# Refining an antibody Fv against RecX

The target is the regulatory protein RecX from Erysipelotrichaceae, possibly a single domain of it. Every structure and every effect on binding here is computed rather than measured.

Target sequence: MDQRSRNRAACRKKLIVALVKRGFPAEFGQVIADQLGTEMTMKRMISYLHHDGVYSAEEIVDEMLAILAERDSWQRKHIAEYNNRKYNDLLNFGLGSEDEDEQ

Starting Fv: VH: EVKLVESGGGLVAPGGSLKLSCAASGFTIGDSRMSWVRQTPEKRLEWVAYIRPMRDKGYYPDTVKGRFTISRDNAKNTLYLQMSSLKSEDTAIYYCIREENNNAYWGQGTTLTVSS VL: DVLMTQTPLSLPVSLGDQASISCRSSQTLQLGNGNNLLEWYLQKPGQSPKLLIYRASNRASGVPDRFSGSGSGTDFTLKISRVEAEDLGVYYCFQDYSSPRTFGGGTKLEIK

Predicted complex (target, then binder):
């Protein structure tokens, strides 16, 4: 198991424990972690769960969906910026871009 | 210093609408969990809305769901409560609250009276 | 909805007395991590409510140590070891465990 996979697995476990500590079934925590899928999105949910106070399964799902929507918006912006740079390179140099496609 | 100043209360006929404002200073309203709680003439306290940090979705009890909308304007550092289809039982002092894990900051309240 | 029942409704005291106020919830307020999402507020005459106790037993900033909260699950108690004039007013318990968030009906602490 490489370092990225170990980091994701550790983060997944941490998120499930945080949700269990708030009184949710472990199975609910597994679904939330699997839907988030990445260390970055799971860390954001863990940070959200540091707040005390009212929460429900609806609120947890709402926050998960908001985190995913923000990630998707960032990805669209990044793809748009890459495509603009690639187009500008073609206009300026007359050749295809050698730049790495970054997501 | 944290300050919360509610305004916009008044006398409204049943079925009417009114928008309350809560001007915040000493903190960034968009970063905070914010809520509205009302106090009836009988001195009962009732939660009516809250909004999560950095999110737009409000949460409500069934008694006001569909009639009240919590929102904020981060540029004006102001929290709102839009109320519609008002009933006599909505008569109360309305408090704006900044919630933290270890503390809660309440404004002084603004009074809504719903009467024919 | 979680029903929050406070007793007594009115508590007459002499200054210097110990006071004890009860709050009972219709369901547990205890999370899996052990925290009880129960708060106590004091509303002094002519003022807005102010937080005294959070998570059942922790004093908010600036609250004197004569105030103490205890209990877990469904039964909670606020104690004032020596009542002072500034402690008079209405005490409310509040649960932040389940939506809708609900308050108790209040306990008025007043001079005999």
């Amino acid at each position: 198991m490489d370092q990225r996979s170990r980091n994701r697995a550790a983060c997944r476990k941490k998120l499930i424990v945080a949700l269990v500590k708030r009184g949710f079934p472990a199975e609910f925590g597994q679904v939330i972690a699997d839907q988030l899928g990445t260390e970055m999105t799971m860390k954001r949910m863990i940070s959200y769960l540091h707040h005390d106070g009212v929460y429900s399964a609806e609120e947890i799902v709402d926050e998960m969906l908001a985190i995913l929507a923000e990630r998707d918006s960032w990805q669209r912006k990044h793809i748009a910026e890459y495509n603009n740079r690639k187009y500008n390179d073609l206009l300026n140099f007359g050749l295809g871009s050698e730049d790495e496609d970054e997501q | 210093e944290v300050k919360l100043v509610e305004s916009g209360g008044g006398l409204v006929a049943p079925g009417g609408s009114l928008k309350l404002s809560c001007a915040a200073s000493g903190f960034t309203i968009g970063d905070s969990r914010m809520s509205w709680v009302r106090q009836t003439p009988e001195k009962r306290l009732e939660w009516v809305a809250y909004i999560r940090p950095m999110r737009d979705k409000g949460y409500y009890p069934d008694t006001v769901k569909g009639r009240f909308t919590i929102s904020r304007d981060n540029a004006k550092n102001t929290l709102y409560l839009q109320m519609s289809s008002l009933k006599s039982e909505d008569t109360a002092i309305y408090y704006c609250i900044r919630e933290e894990n270890n503390n809660a900051y309440w404004g002084q309240g603004t009074t809504l009276t719903v009467s024919s | 909805d979680v029903l929050m029942t406070q007793t007594p409704l009115s508590l007459p005291v002499s200054l210097g007395d110990q006071a004890s106020i009860s709050c009972r919830s219709s369901q547990t307020l205890q999370l899996g991590n052990g925290n009880n999402l129960l708060e106590w507020y004091l509303q002094k005459p002519g003022q807005s409510p102010k937080l005294l106790i959070y998570r059942a037993s922790n004093r908010a900033s600036g609250v004197p140590d004569r105030f103490s909260g205890s209990g877990s699950g469904t039964d909670f108690t606020l104690k004032i070891s020596r009542v002072e004039a500034e402690d008079l007013g209405v005490y409310y318990c509040f649960q932040d465990y389940s939506s809708p968030r609900t308050f108790g009906g209040g306990t008025k602490l007043e001079i005999k």

Numbering is sequential along each chain. Antibody residues carry VH or VL, and all others belong to RecX.

The starting design sits with CDR-H2 against an acidic helix. VH R52, VH R55 and VH K57 form salt bridges to E58, D62, E63 and E70, while VH Y50 and VH Y59 hydrogen-bond to E59 and D62, respectively. VH R33 and VH N101 meet the neighboring loop at V54 and D52. Each trial is compared with the template, the best design so far.

## Trial 1: VH R33S + VL L31Y

Problem: VH R33 in CDR-H1 hydrogen-bonds to the V54 backbone, and VL L31 in CDR-L1 grazes R22. Does VH R33S + VL L31Y weaken or strengthen the predicted grip?

Solution: It weakens it, and no reliable pose emerges. Serine may be too short to reach V54, or tyrosine too bulky for its spot. The paired change cannot tell us which.

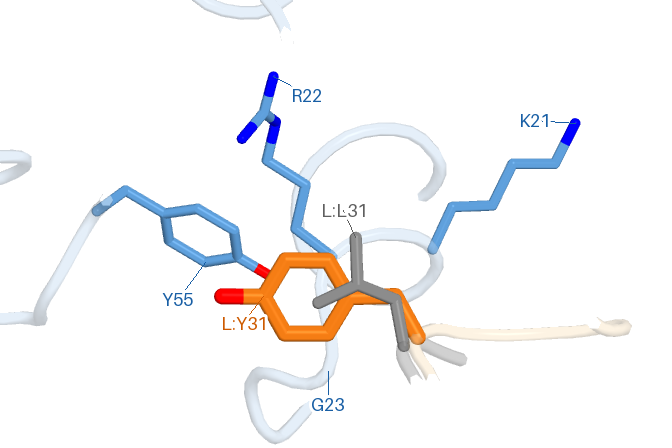
VL L31Y laid onto the template's pose near K21, R22, G23 and Y55, with the old side chain gray, the new one orange and target residues blue. Each close-up shows one of several predicted models, with close polar atoms joined by dashes; the text counts only contacts that most of the models share.

## Trial 2: VH R52Y + VL N33W

Problem: VH R52 rests against Y48 and forms a salt bridge with E63, while VL N33 brushes K21. Should VH R52Y + VL N33W go into affinity maturation?

Solution: No, it seems to undermine predicted binding severely, leaving the pose uncertain. Tyrosine cannot make the salt bridge and tryptophan adds considerable bulk, so either could be responsible.

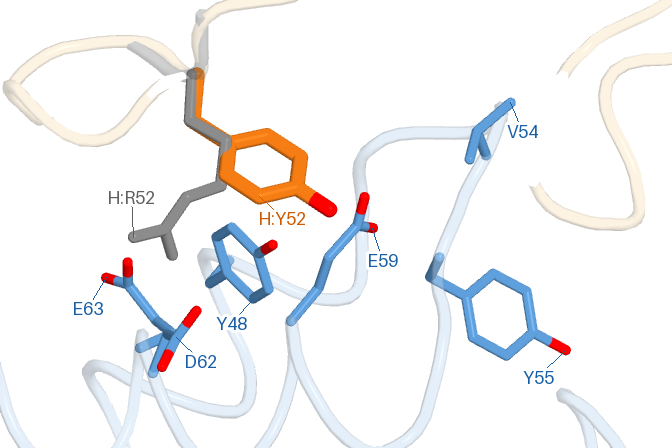
VH R52Y laid onto the template's pose near Y48, E59, D62 and E63.

## Trial 3: VH R55M + VL L31A

Problem: VH R55 pairs with E63 and E70 and leans on A66, though it lies near the like-charged R44. VL L31 only skims R22. Would VH R55M + VL L31A disrupt binding?

Solution: Yes, modelled binding is badly disrupted, with no dependable placement. Methionine is long but uncharged, making lost salt bridges a plausible cause, though the shortened VL side chain may contribute.

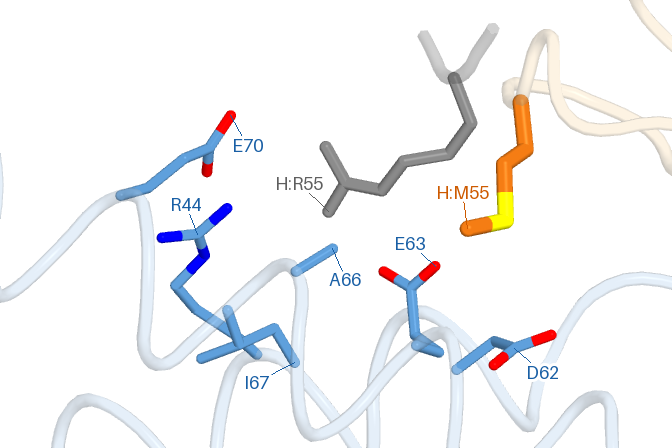
VH R55M with R44, E63, A66 and E70.

## Trial 4: VL N33A

Problem: VL N33 makes only glancing contact with K21. Does VL N33A loosen or tighten the computed grip?

Solution: It loosens it, and the pose becomes doubtful. So faint a contact hardly explains this. Perhaps asparagine helps shape CDR-L1 or offers a useful polar group.

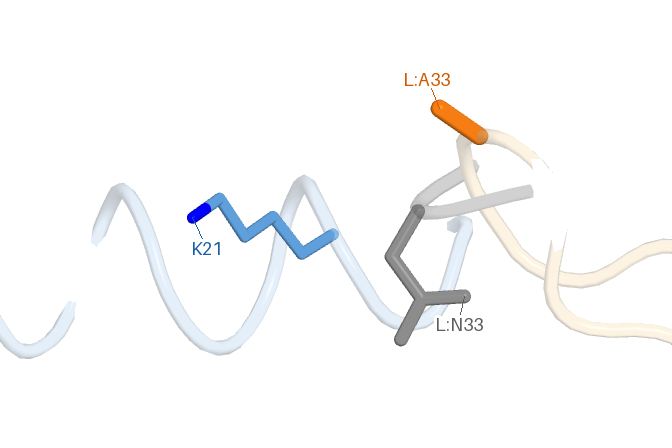
VL N33A laid onto the template's pose beside K21.

## Trial 5: VL N33E

Problem: VL N33E puts a negative charge where asparagine brushes the positive K21. Does it belong in the maturation round?

Solution: No, expected binding drops, again without a trustworthy pose. A nearby opposite charge does not guarantee a salt bridge. Since alanine also loses ground, the position probably favors asparagine's particular size and hydrogen bonding.

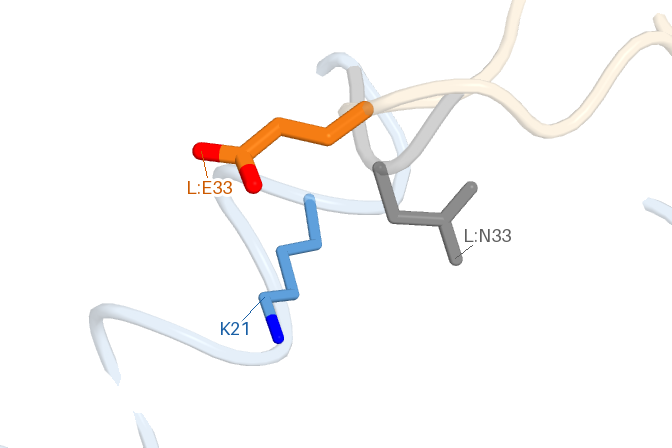
VL N33E beside K21.

## Trial 6: VH N101G

Problem: VH N101 in CDR-H3 lies against D52. Would VH N101G, which removes the side chain, disrupt binding?

Solution: No, predicted binding looks undisturbed. Glycine just grazes D52 and G53, while VH Y59 gains packing on D62. The asparagine may contribute little here, or the new contact may compensate. The template stays as it is.

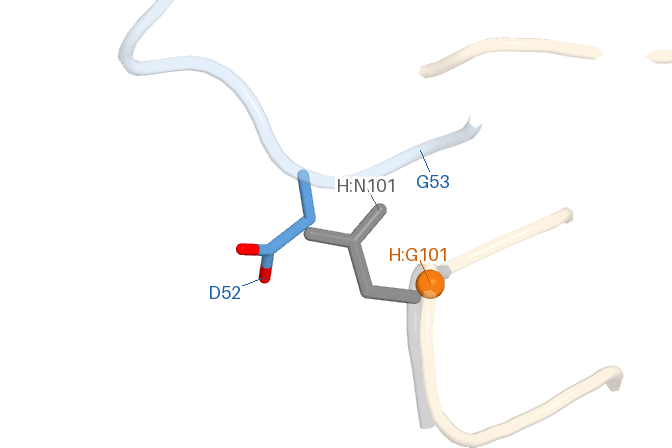
VH N101G near D52 and G53, with the old binder laid onto the new pose.

## Trial 7: VL S99N + VL P100S

Problem: Neither VL S99 nor VL P100, both in CDR-L3, holds a steady contact with RecX. Does VL S99N + VL P100S weaken or strengthen the modelled grip?

Solution: It strengthens it greatly, and this becomes the template. VL N99 hydrogen-bonds to S56, while VL S100 makes no lasting contact. Elsewhere, VH P53 settles against Y48 and VH Y59 loses its packing on E59. Asparagine's longer reach may help, as may a loop freed from proline, but the credit belongs to the pair.

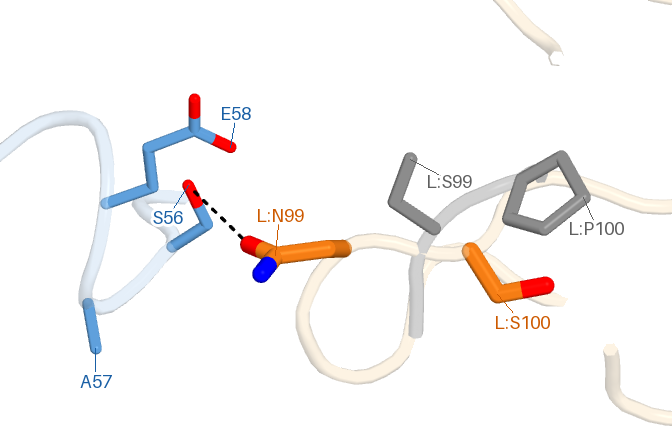
VL S99N + VL P100S near S56, A57 and E58, with the old binder laid onto the new pose.

## Trial 8: VH P53S

Problem: In the new template, VH P53 in CDR-H2 nestles against Y48 and H51. Should VH P53S go forward into maturation?

Solution: No, it seems to undercut computed binding sharply. Serine leaves both rings and merely brushes Y55. VH Y50 and VH Y59 gain packing on E59 as VH R52 loses it, and VH E100 leaves D52. Proline probably provides both a compact nonpolar surface and a stiff backbone that positions its neighbors.

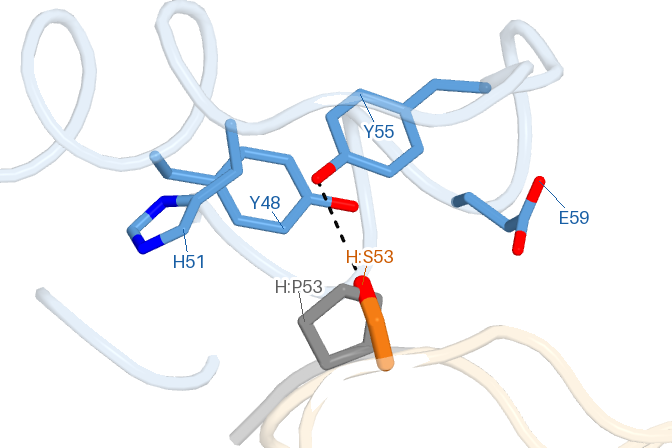
VH P53S with Y48, H51, Y55 and E59.

## Trial 9: VH R33Q + VH R52N

Problem: VH R33 now forms a salt bridge with E59. VH R52 forms one with E63, hydrogen-bonds to Y48 and lies along E59, D62 and E63. Would VH R33Q + VH R52N disrupt binding?

Solution: Yes, predicted binding suffers heavily. VH Q33 hydrogen-bonds to the V54 backbone, and VH N52 bonds to E59 and touches Y55. However, the salt bridges are gone, and VH P53 slips from Y48 to Y55. Neutral amides seem poor substitutes on this acidic surface, though their separate costs are unknown.

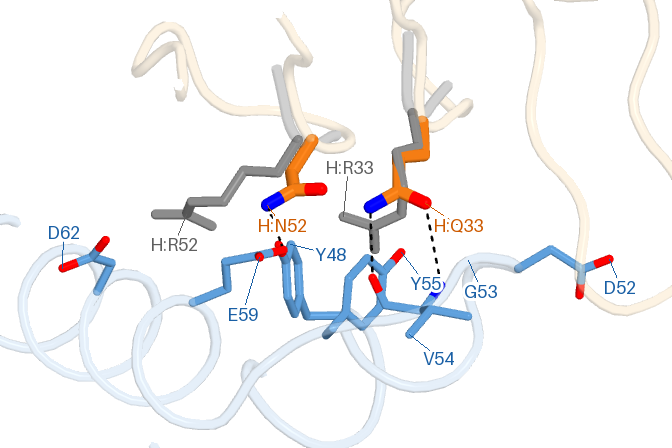
VH R33Q + VH R52N with Y48, V54, Y55, E59 and D62.

## Trial 10: VH Y59S

Problem: VH Y59 lies against E58 and hydrogen-bonds to D62. What does VH Y59S do to the expected grip?

Solution: It weakens it greatly, and no convincing pose remains. Serine keeps a hydroxyl but probably cannot deliver it to D62, and it has no ring to cover E58.

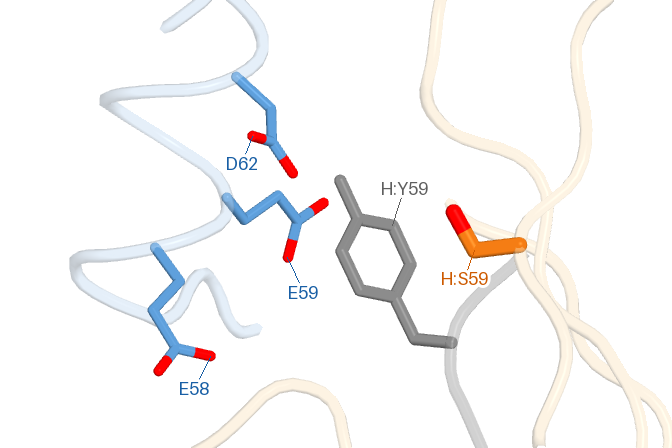
VH Y59S with E58, E59 and D62.

## Trial 11: VH R55Q

Problem: VH R55 still bridges E63 and E70, touching A66 and sitting close to R44. Is VH R55Q one for the maturation round?

Solution: No, modelled binding falls steeply and the placement is unresolved. This lone replacement shows that the arginine matters. Glutamine, like methionine earlier, lacks its charge, suggesting that attraction to the glutamates outweighs repulsion from R44.

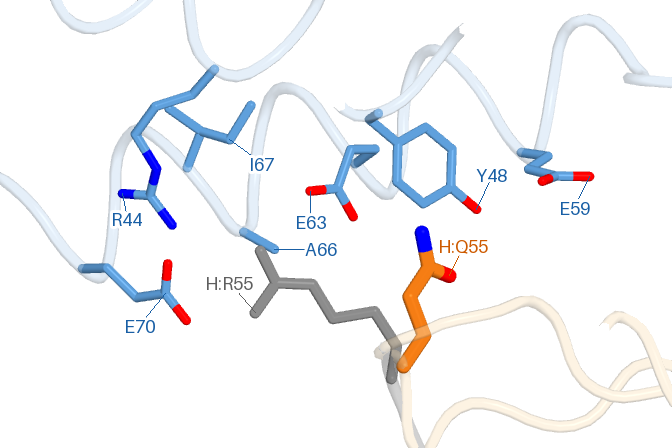
VH R55Q laid onto the template's pose near R44, E63, A66 and E70.

## Trial 12: VL G32A

Problem: VL G32 in CDR-L1 sits at the fringe of G23. Would VL G32A disrupt binding?

Solution: No, it enhances predicted binding and joins the template. VL A32 makes a backbone-to-backbone hydrogen bond with G23 and rests on P25. VH N101 gains a hydrogen bond to R22, while VH E100 loses its packing on D52. The methyl group likely suits the nonpolar proline ring and may also steady the loop.

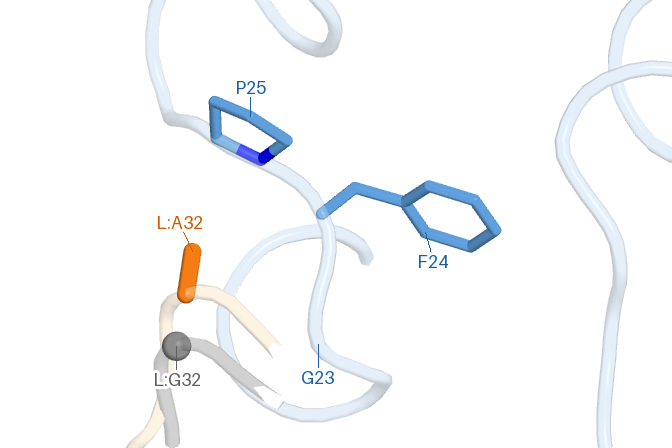
VL G32A with G23, F24 and P25.

## Trial 13: VH R33Y + VH M54H

Problem: VH R33 now hydrogen-bonds to Y55 and the D52 backbone, lies against G53 and Y55, and pairs with E59. VH M54 leans on H51. Does VH R33Y + VH M54H weaken or strengthen the computed grip?

Solution: It weakens it drastically, with no credible pose. Tyrosine is unlikely to reproduce arginine's charged network, and histidine may fit less well than flexible methionine. Neither is tested alone.

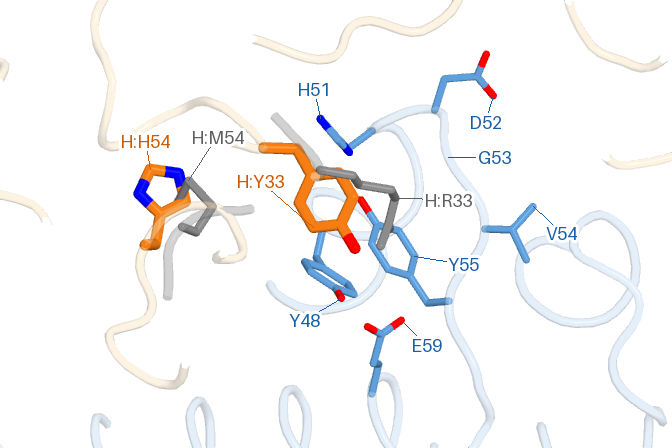
VH R33Y + VH M54H with H51, D52, G53, Y55 and E59.

## Trial 14: VH P53M

Problem: VH P53 still sits against Y48 and H51. Should VH P53M, with its longer nonpolar side chain, go into maturation?

Solution: No, it seems to erode predicted binding severely. Methionine keeps both contacts, but VH R33 loses its bond to the D52 backbone, VH N101 loses R22, and VL A32 leaves P25. Together with the serine result, this suggests that proline's compact, rigid shape matters more than hydrophobicity alone.

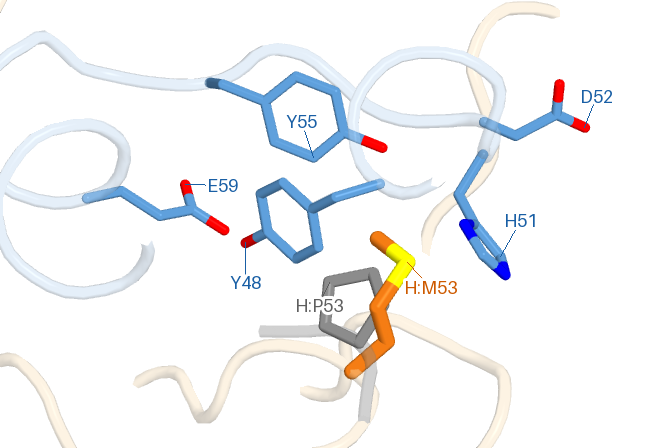
VH P53M with Y48, H51, D52 and Y55.

## Trial 15: VL D96Q

Problem: VL D96 in CDR-L3 rests against V54. Would VL D96Q disrupt binding?

Solution: No, it enhances modelled binding and is carried forward. Glutamine touches the same valine, so the contacts do not explain the gain. A neutral amide may simply be easier to bury beside a nonpolar residue on an acidic surface.

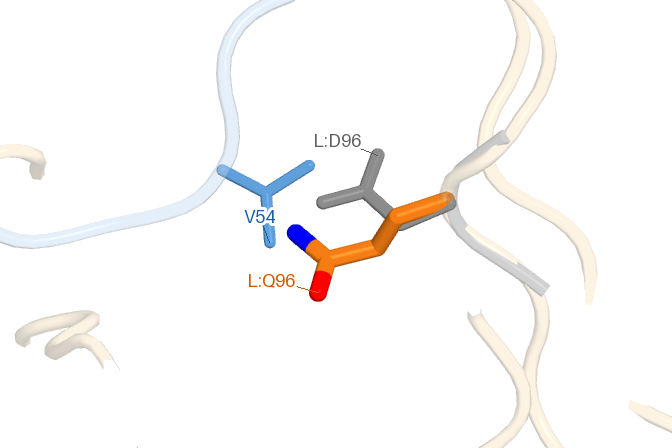
VL D96Q beside V54.

## What RecX wants from a binder

The best design carries VL G32A + VL D96Q + VL S99N + VL P100S, with VH unchanged. Its predicted binding is far better than at the start, and its modelled interface is confident.

Final Fv: VH: EVKLVESGGGLVAPGGSLKLSCAASGFTIGDSRMSWVRQTPEKRLEWVAYIRPMRDKGYYPDTVKGRFTISRDNAKNTLYLQMSSLKSEDTAIYYCIREENNNAYWGQGTTLTVSS VL: DVLMTQTPLSLPVSLGDQASISCRSSQTLQLANGNNLLEWYLQKPGQSPKLLIYRASNRASGVPDRFSGSGSGTDFTLKISRVEAEDLGVYYCFQQYSNSRTFGGGTKLEIK

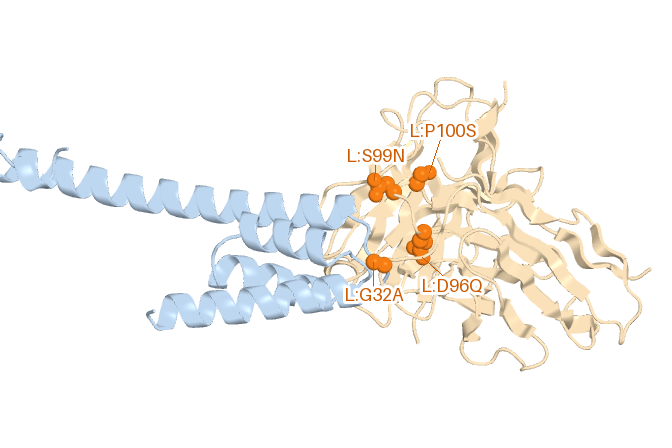
The final complex, with RecX pale blue, the Fv pale orange and side chains that differ from the start as orange spheres.

The predictions favor long, positive side chains facing the acidic helix: VH R55 at E63 and E70, VH R52 at E63, and VH R33 at E59 and the adjoining loop. The evidence is clearest for VH R55, since the other two change only in pairs. VH K57 also pairs with D62 but is untested. Alongside these charges, the models prefer rigid VH P53 against Y48 and H51, and aromatic VH Y59 reaching E58 and D62.

On the VL side, they favor small A32 against G23 and P25, and neutral Q96 beside V54. They also favor keeping VL N33, which ends up hydrogen-bonded to the K21 backbone. VL N99, finally resting on E58, is supported only together with VL S100.

The predictions argue against neutralizing the VH arginines, shrinking VH Y59, replacing VH P53 even with something nonpolar, and treating a faint contact like that of VL N33 as expendable.